The target is small ribosomal subunit protein bS20 from a Magnetococcales bacterium.

Target sequence: MATHQQAKKRIRQTARITERNRAARSTMRSSIKALETAIEAGDKDKIGQTFTTAMANLHKAASKGLIKKETASRKISRLSARVKGLSA

Starting binder sequence: SEEKEILKEFIEESYEAVKKILKKGLSPEKVVKIAKESVKSIVKKYGKKYPKVKEKLEDLLELIEASFDVFGALGSPSSMLPFFKELEESID

A model of the two together, with the target as the first chain:
């Protein structure tokens, strides 16, 4: 069992990591929301810009383990299909 | 790390393939074929040293295929080039 001082240090490190991960997930979600908003507006220029950002953030989050790869793949597929539906 | 550089080189190879095809007319099937052969070659060479490299390359290939679908539908296939650059930067 870790000493009292070592246990306190681990609690502080865990809190910092937890907040960092929460911020990264929030950034990812905001970029996905921006893409969804652009799709709903039909703004093709904005769709291209926000798609690029959202995909990069999804890839980063999945590679860091902040979301499961299957979750990232499902989001990529659904968002791509929505954009393709606009050109009909 | 060496694994990150392998992933970046795969993206750069795909980027250069897209540039050549945009000059001559777009053929997404050729870029996808080149990328799939590159995955096989990289996995053969590095798969034991980096056991997850196959999965990571397949994840990137999925994004490359999605970019063809999306930027083709938007009528802006040249927008794939900045997409690949941002994807490469996301590996860091």
């Amino acid at each position: 069992m870790a000493t009292h001082q070592q246990a306190k240090k681990r609690i502080r490190q865990t809190a910092r990591i937890t907040e960092r991960n929460r911020a990264a997930r929030s950034t990812m979600r905001s970029s996905i929301k921006a893409l969804e908003t652009a799709i709903e507006a039909g703004d093709k220029d904005k769709i291209g810009q926000t798609f690029t950002t959202a995909m990069a953030n999804l890839h980063k989050a999945a590679s860091k383990g902040l979301i499961k790869k299957e979750t990232a793949s499902r989001k990529i597929s659904r968002l791509s299909a929505r954009v393709k539906g606009l050109s009909a | 790390s060496e694994e990150k550089e392998i992933l970046k080189e795969f993206i750069e190879e795909s980027y250069e393939a897209v540039k050549k095809i945009l000059k001559k007319g777009l053929s997404p099937e050729k870029v996808v074929k080149i990328a799939k052969e590159s995955v096989k070659s990289i996995v053969k060479k590095y798969g034991k040293k980096y056991p997850k490299v196959k999965e990571k390359l397949e994840d990137l290939l999925e994004l490359i295929e999605a970019s063809f679908d999306v930027f083709g539908a938007l009528g802006s296939p040249s927008s794939m080039l900045p997409f690949f650059k941002e994807l490469e930067e996301s590996i860091d």

All structures and binding outcomes here are computational predictions, and none has been measured.

Following Glu86Asp, the target is predicted to be bound far worse than by the parent sequence, the best design so far. In the binder's fourth helix, Glu86 rests against target Thr52, whereas the shorter aspartate hydrogen-bonds to Thr52 and Thr53. Binder Phe71 gains contact with Thr52, but Leu63, Leu74 and Phe83 lose contact with target Met55, Ile47 and Phe51, respectively. The new bonds may pull the hydrophobic surfaces out of alignment.

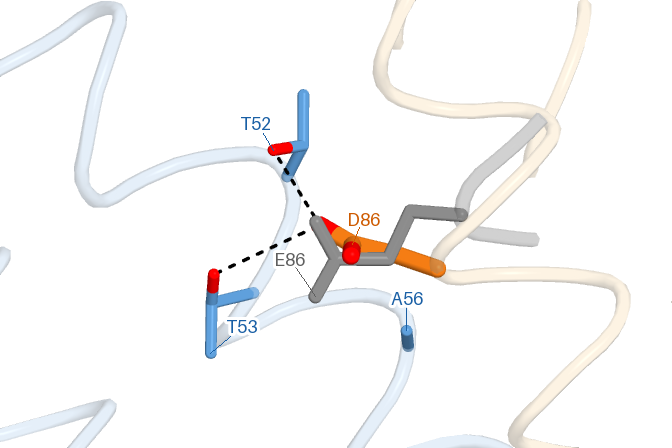
Glu86Asp beside target Thr52, Thr53 and Ala56, with the old side chain gray, the new one orange and target residues blue. Only one of the repeated predictions is pictured each time, with dashes for its possible hydrogen bonds; the text counts only contacts that most of the models share.

For the Ile91Val variant, predicted affinity falls. Near the end of the fourth helix, Ile91 only grazes target His59, and the smaller valine makes no lasting contact. Binder Leu87 also loses its hold on His59, so the isoleucine may help position its neighbor.

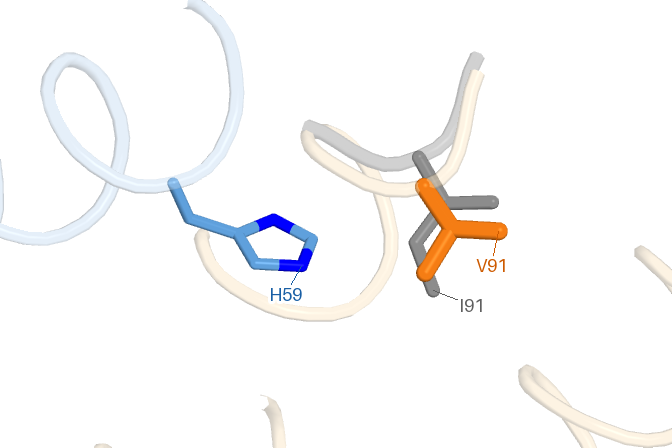
Ile91Val beside target His59.

Following Glu86Tyr, the binder is expected to bind about as strongly as before. Tyrosine keeps the contact with target Thr52 and reaches Ala56, but binder Leu87 slips off target His59 and Ser90 off Ala56. Gains and losses seem to cancel, and the parent sequence stays.

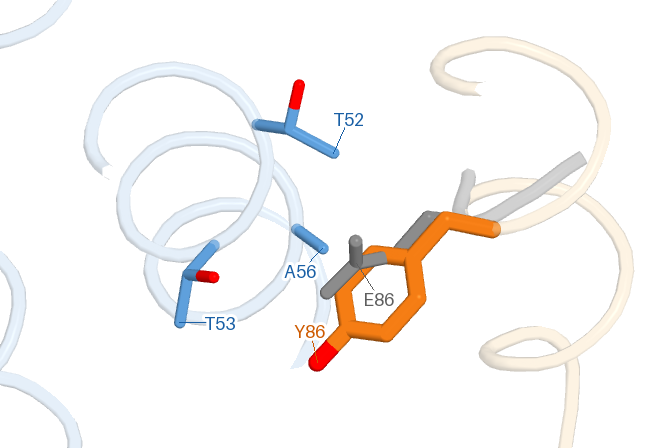
Glu86Tyr beside target Thr52, Thr53 and Ala56.

In the Val70Ile variant, modelled recognition of the target is much poorer. Both side chains reach from the third helix to target Phe51, Ser80 and Val83, although binder Ala73 now loses contact with target Lys84. So small a difference hardly explains the drop, but the site may be too snug for an extra carbon.

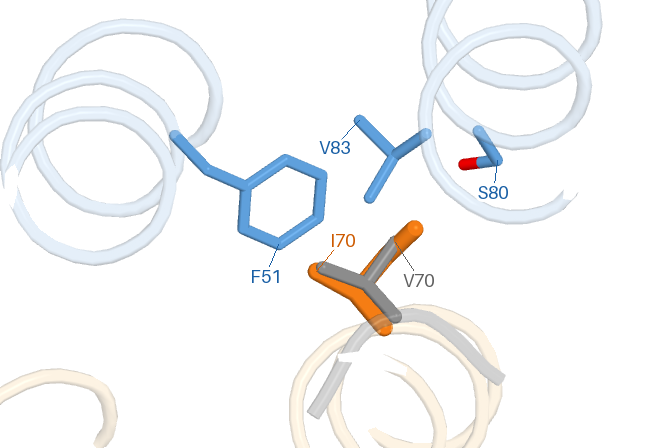
Val70Ile beside target Phe51, Ser80 and Val83.

Following Leu74Phe, the target is predicted to be bound much less well. At the end of the third helix, leucine nestles against target Lys44, Ile47 and Val83. With phenylalanine, no reliable bound structure emerges, perhaps because a broad, rigid ring fits poorly among these side chains.

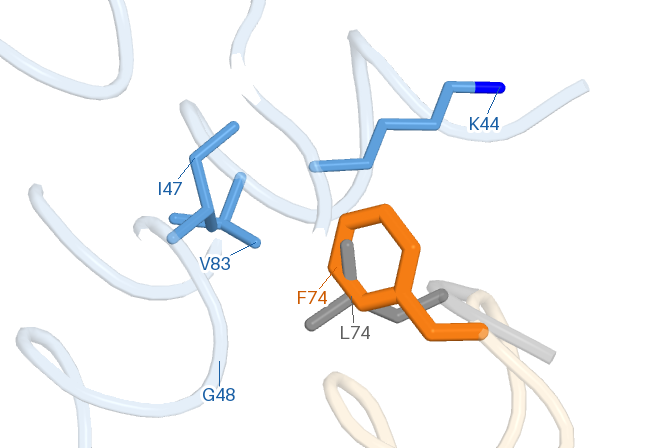
Leu74Phe beside target Lys44, Ile47, Gly48 and Val83.

For the Phe83Tyr variant, computed affinity falls sharply. The fourth-helix phenylalanine lies against target Phe51, Thr52 and Met55, while tyrosine retains only Thr52. Binder Phe71 shifts from target Phe51 to Thr52, and Leu87 and Ser90 lose packing contacts too. The added hydroxyl is probably hard to accommodate in this greasy patch.

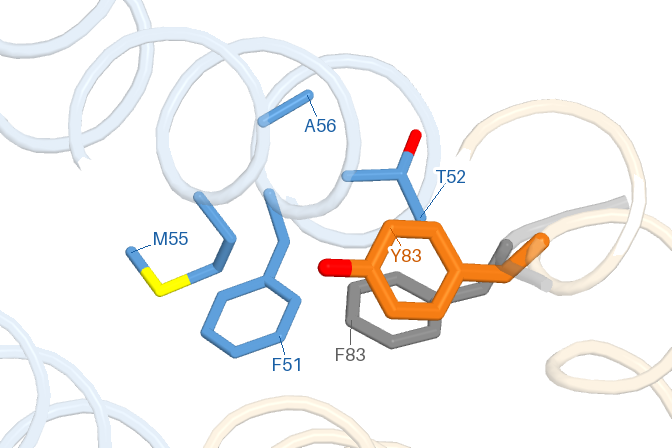
Phe83Tyr beside target Phe51, Thr52, Met55 and Ala56.

Following Leu74Ala, the binder is predicted to bind far more weakly. Its placement on the target becomes uncertain, and a methyl group presumably cannot span target Lys44, Ile47 and Val83 as leucine does. With both larger and smaller side chains faring badly, this site appears selective for size and shape.

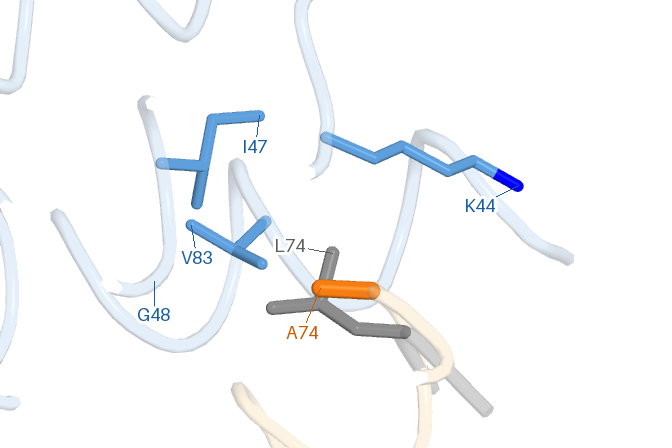
Leu74Ala beside target Lys44, Ile47, Gly48 and Val83.

In the Ser90Tyr variant, predicted recognition is much poorer. Ser90, in the fourth helix, sits against target Ala56 and hydrogen-bonds to His59. Tyrosine yields no dependable model of the complex, which suggests there is too little room for its ring.

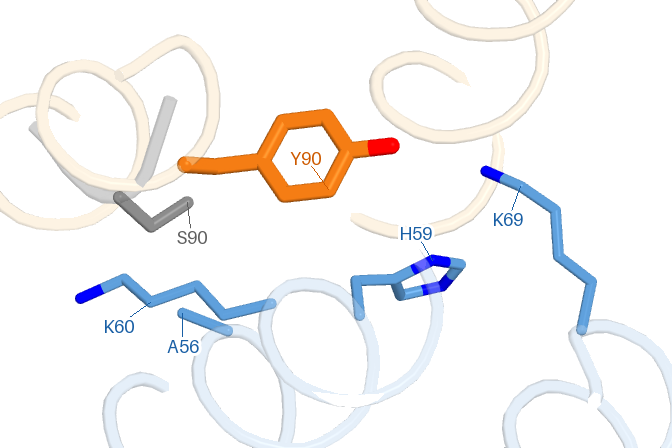
Ser90Tyr beside target Ala56, His59, Lys60 and Lys69.

Following Asp69Glu, the target is expected to be bound better than by the parent sequence. The third-helix aspartate already touches target Lys84, and glutamate keeps that contact while adding a salt bridge. Its extra methylene plausibly brings the negative charge within reach of the lysine's amino group. This variant becomes the parent sequence.

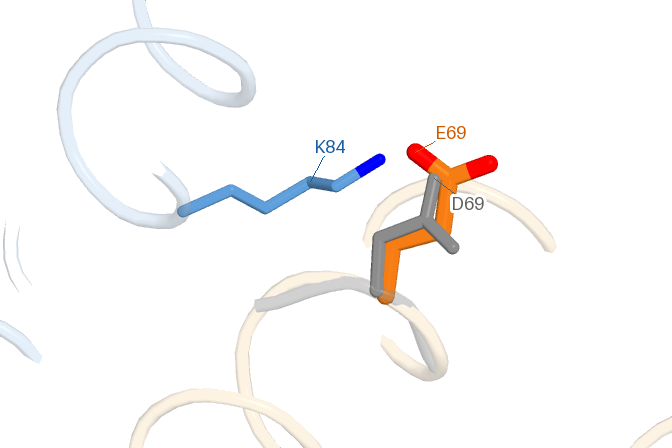
Asp69Glu beside target Lys84.

For the Glu62Arg variant, modelled affinity falls. Glu62, in the third helix, packs against target Ser73 and hydrogen-bonds to it, whereas arginine finds no stable partner. Binder Glu86 gains a hydrogen bond to target Thr53, but Phe83 loses target Phe51. A positive charge may also be unwelcome so near target Lys69.

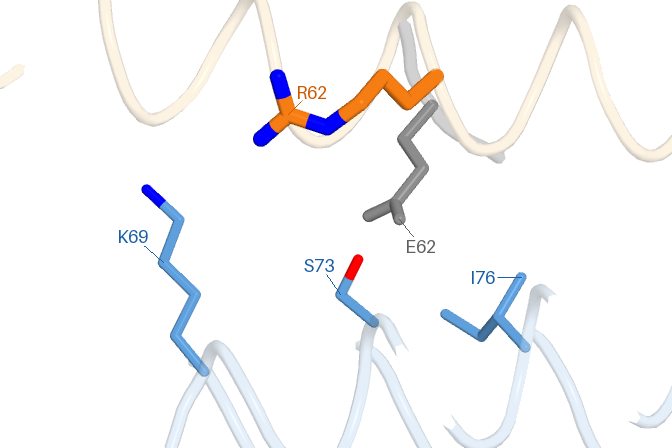
Glu62Arg beside target Lys69, Ser73 and Ile76.

Following Glu86Ala, the binder is predicted to bind more strongly. Glutamate's packing against target Thr52 gives way to a light touch on Thr52 and Ala56, so added contact cannot explain the gain. Alanine favors helices and removes a carboxylate that may be costly to shield from water, a reading consistent with aspartate's poor showing. Tyrosine also removes the charge, but its bulk may offset the benefit. The parent sequence now carries both Asp69Glu and Glu86Ala.

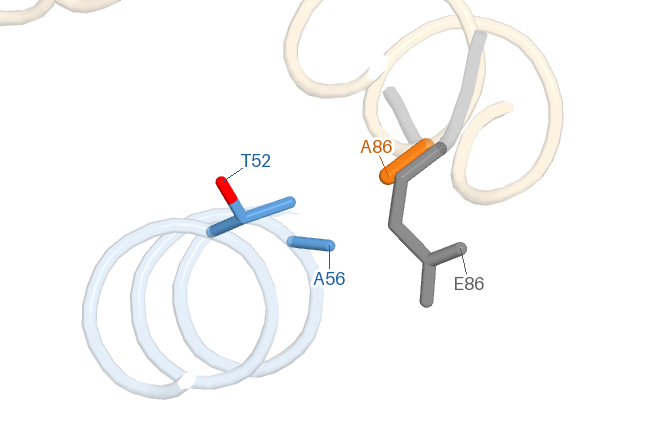
Glu86Ala beside target Thr52 and Ala56.

In the Ser76Lys variant, computed recognition is essentially unchanged. Ser76, in the loop between the third and fourth helices, has no consistent target contact. Lysine reaches target Lys44 and Asp45 and forms a salt bridge with the latter. Solvent exposure or repulsion from Lys44 may cancel its value, and the replacement is not kept.

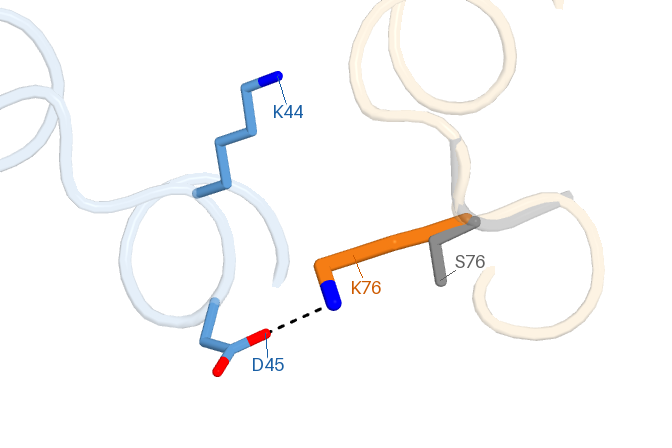
Ser76Lys beside target Lys44 and Asp45.

Following Phe71Met, the target is predicted to be bound far worse. The third-helix ring covers target Gly48 and Phe51, but methionine holds only Gly48. Farther along the helix, binder Glu55, Glu62 and Leu63 lose packing against target Lys69, Ser73 and Met55, respectively. A flat ring over glycine and against another aromatic may steady the whole helix.

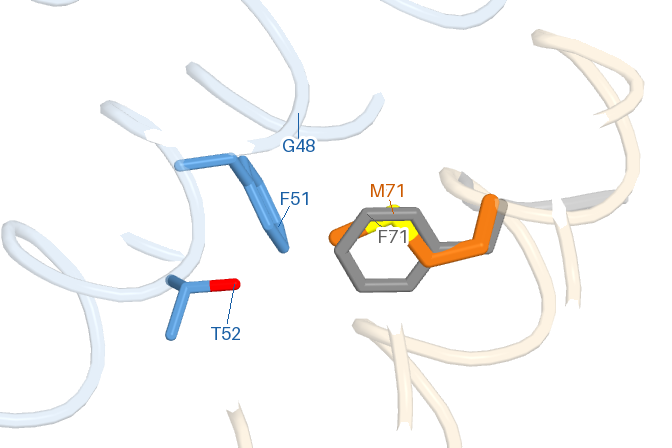
Phe71Met beside target Gly48, Phe51 and Thr52.

For the Ala66Met variant, expected affinity drops. Midway along the third helix, alanine just brushes target Phe51, Ile76 and Ser80, while methionine presses on Ile76, Ser77 and Ser80. However, binder Glu62 loses its packing and hydrogen bond with target Ser73, and Leu63 leaves target His59. The longer side chain seems to wedge the helices apart.

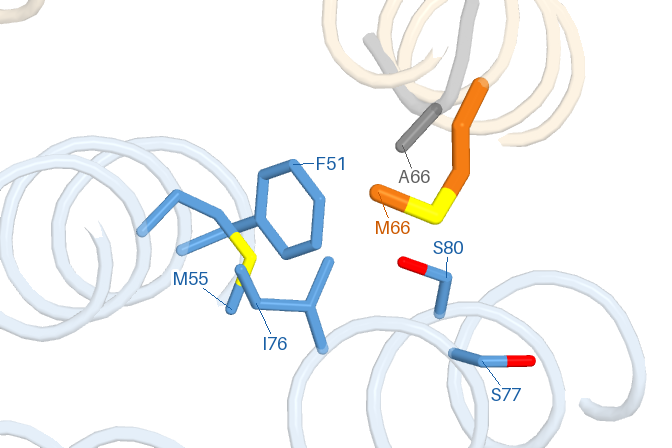
Ala66Met beside target Phe51, Met55, Ile76, Ser77 and Ser80.

Following Leu63Ala, the binder is modelled as binding much more weakly. From the third helix, leucine bridges target Met55, His59 and Ile76, and alanine maintains none of these contacts. Binder Phe83 also loses target Phe51, suggesting that the resulting hollow loosens the surrounding hydrophobic cluster.

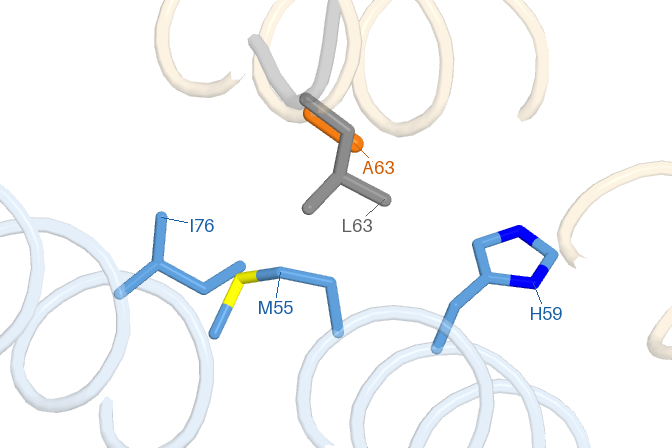
Leu63Ala beside target Met55, His59 and Ile76.

In the Leu87Glu variant, predicted recognition is far poorer. The fourth-helix leucine leans on target His59, and with glutamate the complex can no longer be modelled with confidence. The likely cost is putting a charge where a nonpolar side chain lies against the histidine ring.

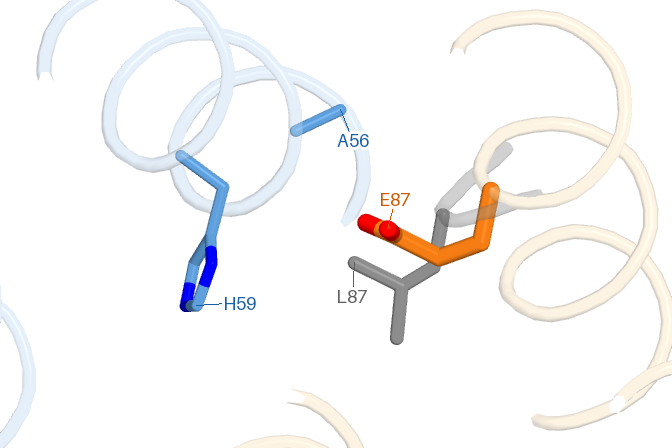
Leu87Glu beside target Ala56 and His59.

Following Ser90Ala, the target is expected to be bound about as well as by the parent sequence. Here serine contacts target Ala56 and Lys60 and hydrogen-bonds to His59. Alanine only skims all three, and binder Leu87 loses His59. Given the tyrosine result, small size seems to matter more than the hydroxyl. Serine stays.

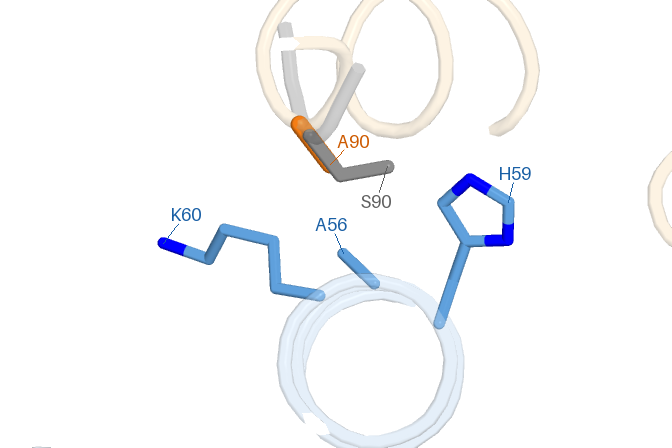
Ser90Ala beside target Ala56, His59 and Lys60.

For the Glu69Asp variant, predicted affinity stays roughly level. Aspartate still touches target Lys84 but gives up the salt bridge. This reverses the earlier replacement at little apparent cost, so glutamate's advantage may be modest or depend on position 86, which is now alanine. Glu69 is retained.

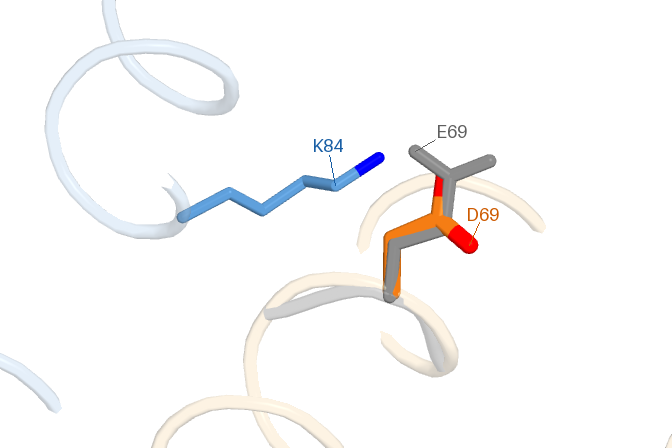
Glu69Asp beside target Lys84.

The best design overall carries Asp69Glu and Glu86Ala. It is predicted to bind better than the starting binder, with a confidently modelled interface.

Final binder sequence: SEEKEILKEFIEESYEAVKKILKKGLSPEKVVKIAKESVKSIVKKYGKKYPKVKEKLEDLLELIEASFEVFGALGSPSSMLPFFKALEESID

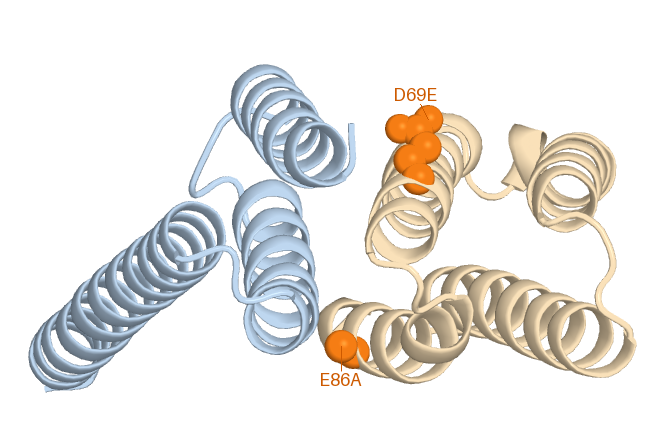
The final complex, with the target pale blue, the binder pale orange and the side chains that differ from the start as orange spheres.

For this target, the predictions favor a closely fitted hydrophobic surface on the binder's third and fourth helices. It needs Leu63 against target Met55, His59 and Ile76, compact Val70 against Phe51, Ser80 and Val83, and Leu74 against Lys44, Ile47 and Val83. Binder Phe71 and Phe83 supply nonpolar rings around target Phe51, while Leu87, apparently helped by Ile91, covers target His59. Binder positions 66 and 90 do best with small side chains, and alanine is the preferred residue among those tried at 86.

Around that surface, the models favor acidic binder residues, with Glu62 at target Ser73 and either glutamate or aspartate at position 69 facing target Lys84. Binder Glu55 and Asp59 form salt bridges with target Lys69, though neither is tested by replacement. The changes to avoid are resizing the hydrophobic anchors, adding polar groups at 83 or 87, crowding 66 or 90, and placing arginine at 62 or aspartate at 86. A new hydrogen bond or salt bridge does not by itself improve predicted binding, especially when existing packing is lost along with it.